# Reshaping a nanobody against 7,8-dihydroneopterin aldolase

A glutamate on a helix of 7,8-dihydroneopterin aldolase, an enzyme of folate synthesis, stood out at this binding site: the starting nanobody met it with an arginine and a pair of tyrosines. The target protein came from a Lentisphaerota bacterium. All structures here were modelled, and every verdict on binding is a prediction drawn from them, not a measurement.

Target sequence: MDKIFIRDLTVMTVVGTLSHERLAPRPLILNVVMECPLQAAGVSDDLFKSVNYQEAAELLLELGRKSSFLLIEAFAENSAQLLLERFPLLESVTITVDKPRAIGSATAVAVEITRCRQN

Starting nanobody: QVQLQESGGGLVQAGGSLRLSCAASERTSGILTDGWFRQGPGKEREFAAAIRSIGGSTYYADSVKGRFTISRDNDKNTVYLQMNSLKPDDTAVYYCAAAKGFYYNGIGRPERYDYWGQGTQVTVSS

The predicted pose of the binder on its target:
Amino acid sequence: MDKIFIRDLTVMTVVGTLSHERLAPRPLILNVVMECPLQAAGVSDDLFKSVNYQEAAELLLELGRKSSFLLIEAFAENSAQLLLERFPLLESVTITVDKPRAIGSATAVAVEITRCRQN
Amino acid sequence: QVQLQESGGGLVQAGGSLRLSCAASERTSGILTDGWFRQGPGKEREFAAAIRSIGGSTYYADSVKGRFTISRDNDKNTVYLQMNSLKPDDTAVYYCAAAKGFYYNGIGRPERYDYWGQGTQVTVSS
């Protein structure tokens, strides 16, 4: 399956269960893989036959600003559902969410999910 | 905990208009979808309209499309349903609802909504 990547997108959001985490946004690092057929767009040079990855990134940034999830799993889930809703061409999406320094001895704690369009 | 309060219901003649409001009890960061459902006499609760907080997409049941408009005032933490060209069949208790998450194919499903108002009666006379 053809793929579009958004690599290392920084999303500022309130996330986490600790009291200090509820007070201010912190960065999450997102990696997004959008699976959809790209040949029709490539042959025609027509954005309507592809996924607008700038719009996709802007929606994820907006999700960060307007949400305050306790869990990065919830952020990942809602990111995937948002993209599937907005972009009917998507057959599947994989979201990796890194929470930098969530454990002081680790670079990041991360979750990765894949969601496919259902009938 | 979020509590939702509807207002603006009442009696109106066919062809008339009403505007329903749904105020949340506190700031609702984390609410991603707001919706309106309605329940007519002897009927099941049915979807009327919804708005996503991300991207601003709006959704309408076919029975109300073109006559109803959902909107959100983020500063007032209030969701509105403007109902125009009302018909007797629009008579129902109208409920506002809110959800903390998305399901891309769940906008019209009551079980996908986490918080519910107590309802406001709308009666459309002929």

Numbering runs sequentially along each chain, without an antibody scheme. That glutamate, target E85, lay near a hydrophobic patch formed by target L59, L63 and L82, with E62 and K66 alongside. The binder's CDR2 covered this patch, CDR1 reached the target loop at S68 and F69, and CDR3 followed the target helix from N78 to E85. Each design was made from the best one so far, called the parent, and compared with it.

## I54->M

Binder I54, in CDR2, nestled among target L59, E62, L63, K66 and L82. Replacing it with methionine was expected to hurt. M54 kept most of those neighbours but lost K66, and the backbone hydrogen bond from binder G55 to target E62 disappeared. A flexible, unbranched chain probably filled the space less snugly.

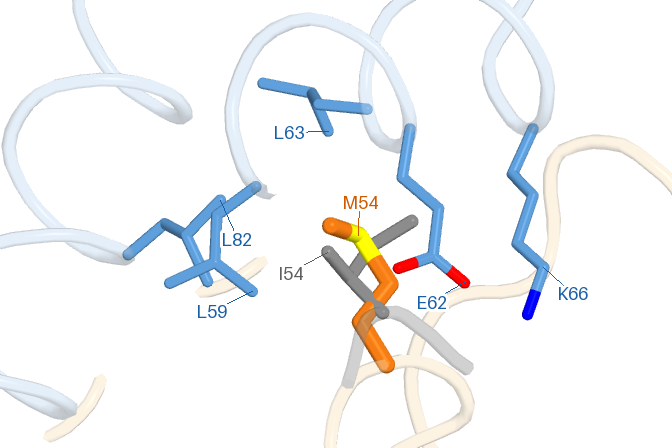
I54->M beside target L59, E62, L63, K66 and L82, with the old side chain gray, the new one orange and target residues blue. Here and below, any dashes link polar atoms that lie close in one sampled model; a bond that most other predictions lack is treated as absent in the text.

## G55->N

Next along CDR2, G55 hydrogen-bonded to target E62 through its backbone. Asparagine here was predicted to hurt. N55 only grazed target L59, the E62 bond was gone, and binder I54 slipped off L59; new contacts from binder G30 and F102 did not compensate. Glycine allows backbone shapes that other residues resist, and this turn may have needed one.

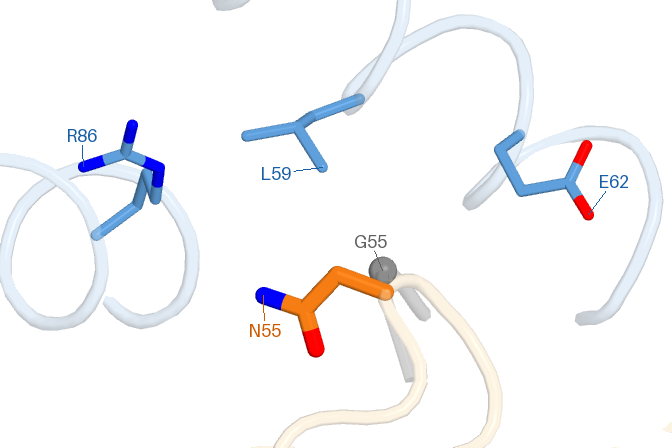
G55->N with target L59, E62 and R86.

## I54->Y

Tyrosine took the place of binder I54 on the target's leucine patch. The expected harm was large. No reliable bound arrangement emerged, so there were no contacts to interpret, but the ring was plausibly too bulky for the space.

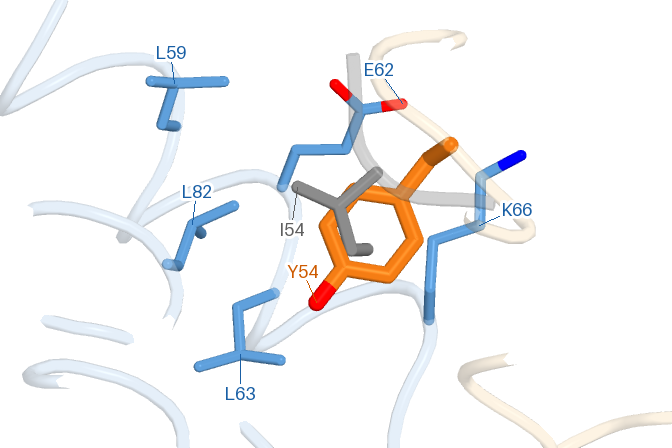
I54->Y with target L59, E62, L63, K66 and L82.

## Y59->G

Binder Y59, in CDR2, lay against target E85 and hydrogen-bonded to it. Removing its side chain was expected to make little difference, and the parent was retained. G59 had no lasting contact with the target. The tyrosine's bond may have added little because binder R52 already paired with the same glutamate.

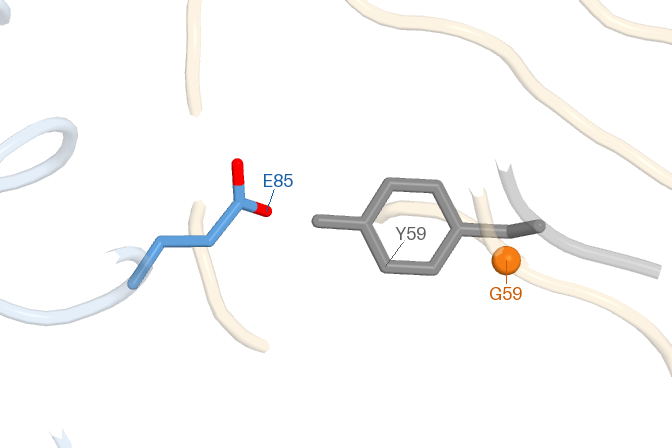
Y59->G with target E85.

## I54->K

This design put lysine at binder position 54, where isoleucine had touched the target's leucines as well as E62 and K66. It was expected to hurt badly. The model could not place the nanobody with confidence. Although target E62 offered an opposite charge, burying lysine among leucines and beside K66 was probably too costly.

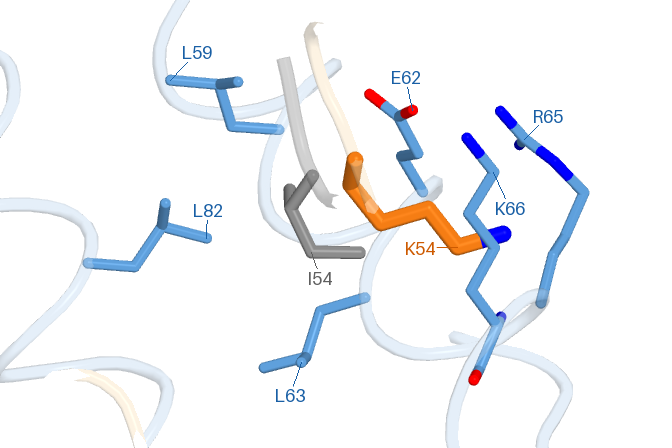
I54->K, laid onto the parent's pose, with target L59, E62, L63, R65, K66 and L82.

## I54->L/G55->D

Two CDR2 neighbours changed together: I54, which sat on the leucine patch, and G55, which bonded to target E62. The pair was predicted to hurt severely, and no dependable pose was found. Leucine branches differently from isoleucine, while aspartate would stiffen the turn and bring negative charge near E62. Either could have been responsible.

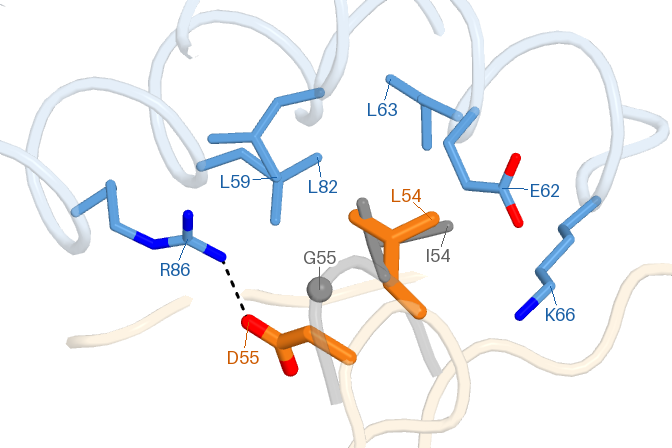
I54->L/G55->D with target L59, E62, L63, K66, L82 and R86.

## G30->L/R52->D

Binder G30, in CDR1, brushed target K66 and S68, while R52, in CDR2, leaned on target E85 and formed a salt bridge with it. Together the replacements were expected to hurt greatly. The binding mode became uncertain. Turning attraction to E85 into repulsion was a likely cause, though the leucine's share could not be separated.

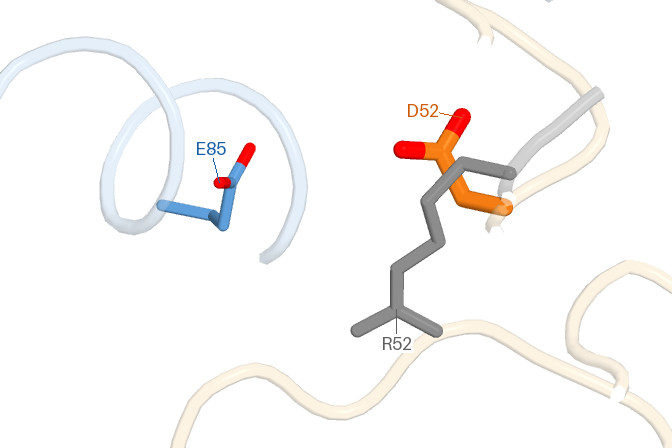
R52->D with target E85.

## Y104->R

In CDR3, Y104 rested against target L84, E85 and R117. Its backbone hydrogen-bonded to target Q81, and it also bonded to the backbone of target Q118. With arginine, predicted binding stayed about level, and the parent remained in place.

R104 bonded to Q81 and stretched along Q81, L84 and E85, but brought its positive charge close to R117. Binder L32 and F102 gained contacts, while I54 lost target L59 and G55 lost its bond to target E62. The long side chain seemed to stand in for the ring, with gains and losses roughly cancelling.

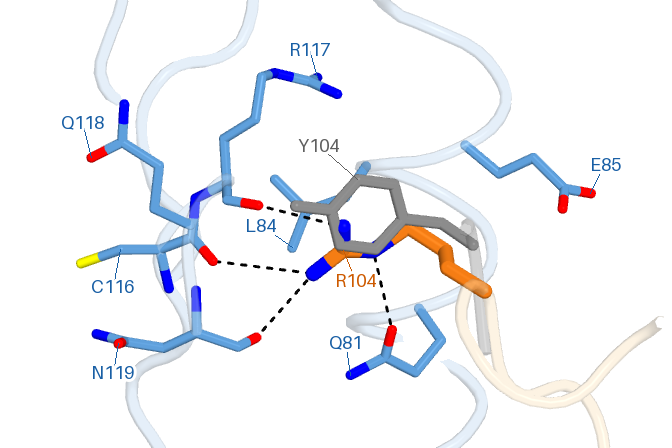
Y104->R with target Q81, L84, E85, C116, R117, Q118 and N119.

## Y103->I

Binder Y103, in CDR3, made only glancing contact with target Q81. An isoleucine in its place was expected to hurt. I103 had no steady partner, neighbouring Y104 lost its backbone bond to Q81 and its contact with target R117, and binder G55 let go of target E62. Binder G30 and F102 gained contacts, but the losses suggested that Y103 had helped hold the loop in shape.

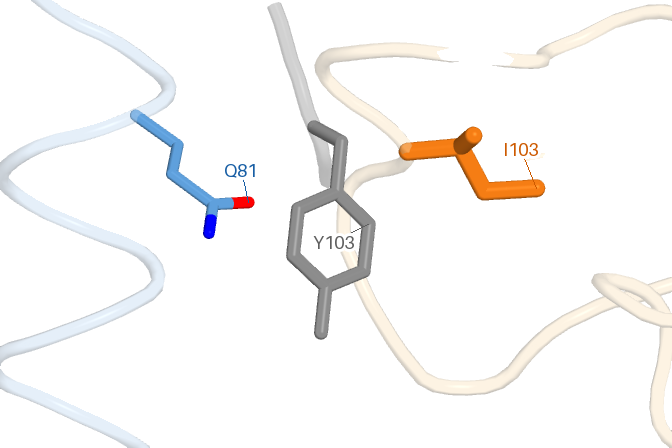
Y103->I with target Q81.

## I54->T/G55->N

Threonine replaced binder I54 on the leucine patch, and asparagine replaced G55, the backbone partner of target E62. The combination was predicted to hurt heavily, and it gave no trustworthy pose. G55->N alone had done less harm, so the smaller, more polar threonine probably added to the damage.

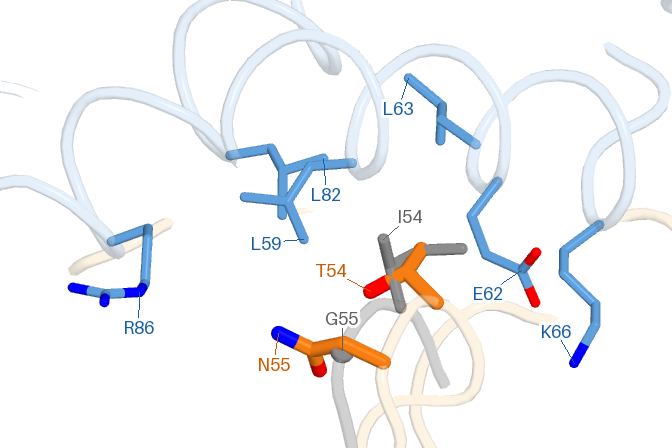
I54->T/G55->N with target L59, E62, L63, K66, L82 and R86.

## F102->I

Binder F102, in CDR3, lay on target Q81 and L82 and made a backbone hydrogen bond to target N78. Isoleucine was expected to help, and this design became the parent. I102 kept the same partners and the same bond, so the contacts did not explain the gain. A compact hydrophobic side chain may simply have sat more comfortably against the helix.

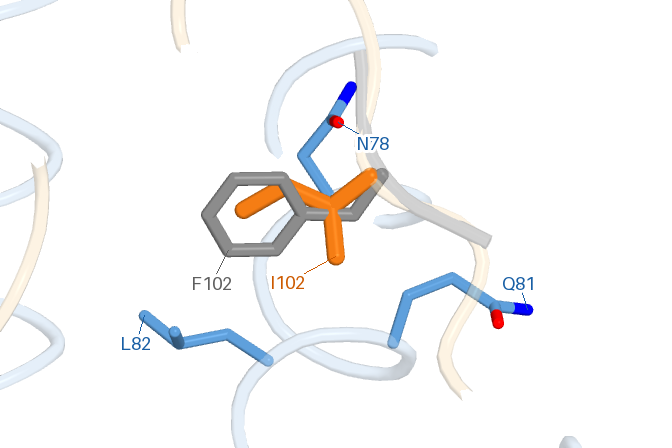
F102->I with target N78, Q81 and L82.

## Y104->T

In the new parent, binder Y104 spanned target Q81, L84, E85, R117 and Q118. Shortening it to threonine was expected to hurt. T104 hydrogen-bonded to Q81, including its backbone, but reached none of the others. Binder N105 picked up a bond to Q118 and CDR1 gained contacts with target K66, while binder G55 lost target E62. Threonine probably lacked the reach that let both tyrosine and arginine cover L84 and E85.

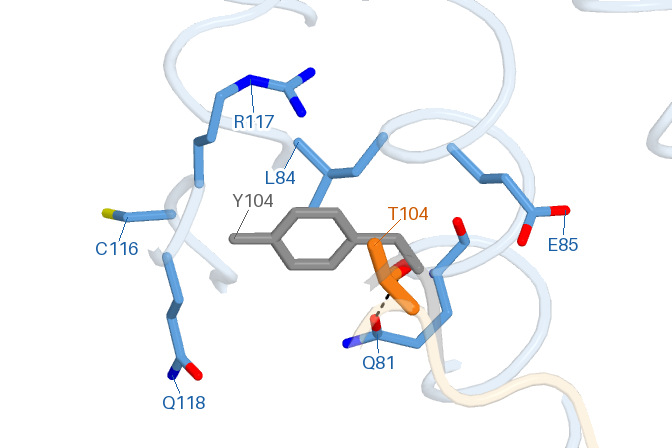
Y104->T with target Q81, L84, E85, C116, R117 and Q118.

## L32->A

Binder L32, in CDR1, only skimmed target L63, K66, F69 and N78 in this parent. Trimming it to alanine was predicted to hurt. A32 made no persistent contact, suggesting that even a loosely fitting leucine had usefully covered this partly hydrophobic surface.

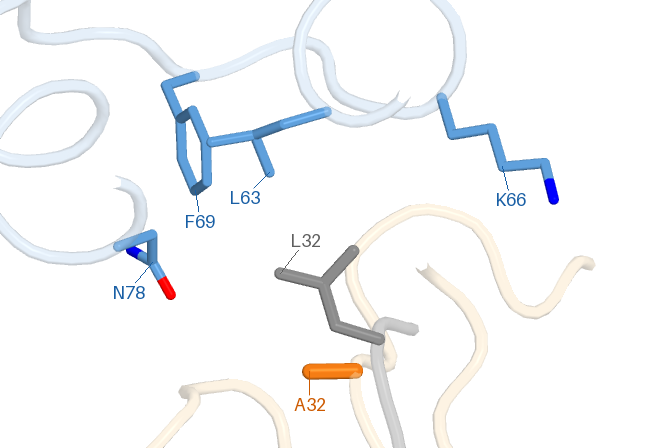
L32->A with target L63, K66, F69 and N78.

## Y104->H/N105->R

This design changed binder Y104, with its broad footing from target Q81 to R117 and Q118, and its CDR3 neighbour N105, which had no stable contact. The replacements were expected to hurt substantially.

H104 touched E85 and hydrogen-bonded to R117 but lost Q81 and target L84, while R105 bonded to the backbone of Q118. Binder G30 gained a backbone bond to target K66, and G55 lost its bond to target E62. Poorer coverage of the helix or added positive charge near R117 may have mattered, but neither replacement was tried alone.

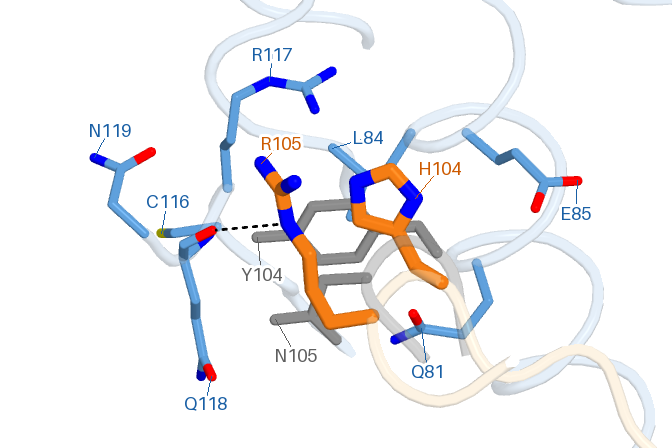
Y104->H/N105->R with target Q81, L84, E85, C116, R117, Q118 and N119.

## G30->T

Binder G30, in CDR1, had no consistent target contact in this parent. Threonine was expected to help, and it was carried forward alongside I102. T30 itself only brushed target S68, but binder S29 now lay against target S67 and bonded to S68, and binder L32 settled onto target N78. The benefit seemed indirect, perhaps because threonine restrained a flexible loop in a useful shape.

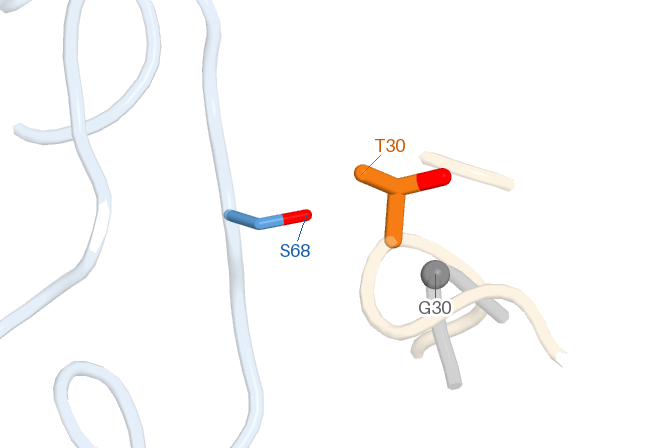
G30->T with target S68.

## S53->L/G101->A

Binder S53, in CDR2, made a backbone hydrogen bond to target K66, and G101, in CDR3, lightly touched target N78. The two replacements together were expected to help, and both were kept.

L53 lay against K66 in place of that bond, A101 stayed in faint contact with N78, and binder L32 lost its packing against target L63. Leucine may have suited the hydrocarbon stem of the lysine, and alanine may have steadied CDR3, but the credit could not be divided.

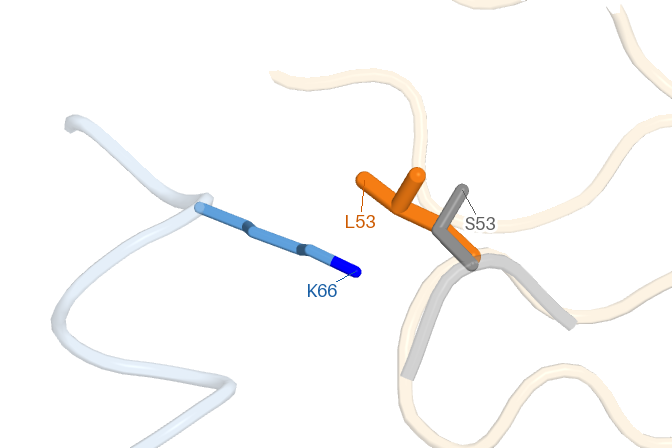
S53->L with target K66.

## What this target wants from a binder

The best design carried G30->T/S53->L/G101->A/F102->I. Its interface was modelled with confidence, and it was predicted to bind far better than the starting nanobody. In this complex, binder T30 lay against target S67 and hydrogen-bonded to S68, including its backbone.

Final nanobody: QVQLQESGGGLVQAGGSLRLSCAASERTSTILTDGWFRQGPGKEREFAAAIRLIGGSTYYADSVKGRFTISRDNDKNTVYLQMNSLKPDDTAVYYCAAAKAIYYNGIGRPERYDYWGQGTQVTVSS

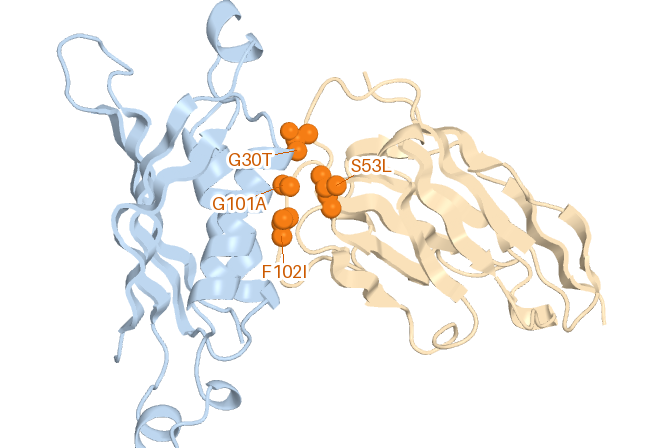
The whole final complex, with the target pale blue, the binder pale orange and side chains that differ from the start as orange spheres.

The predictions favored a CDR2 with isoleucine at binder position 54 on the target's leucine patch and glycine at 55 beside target E62. They supported keeping R52 opposite target E85, although it was changed only in a pair, while binder Y59 appeared dispensable.

In the binder's CDR3, they favored a compact hydrophobic residue at 102, tyrosine at 103, and a side chain at 104 long enough to cover target L84 and E85. In CDR1, they favored threonine over glycine at 30 and leucine over alanine at 32. Binder L53 and A101 were favored as a pair.

The replacements to avoid, by these predictions, were bulky, charged or more flexible residues at binder position 54, loss of the glycine at 55, a short side chain at 104, and probably an acid facing target E85.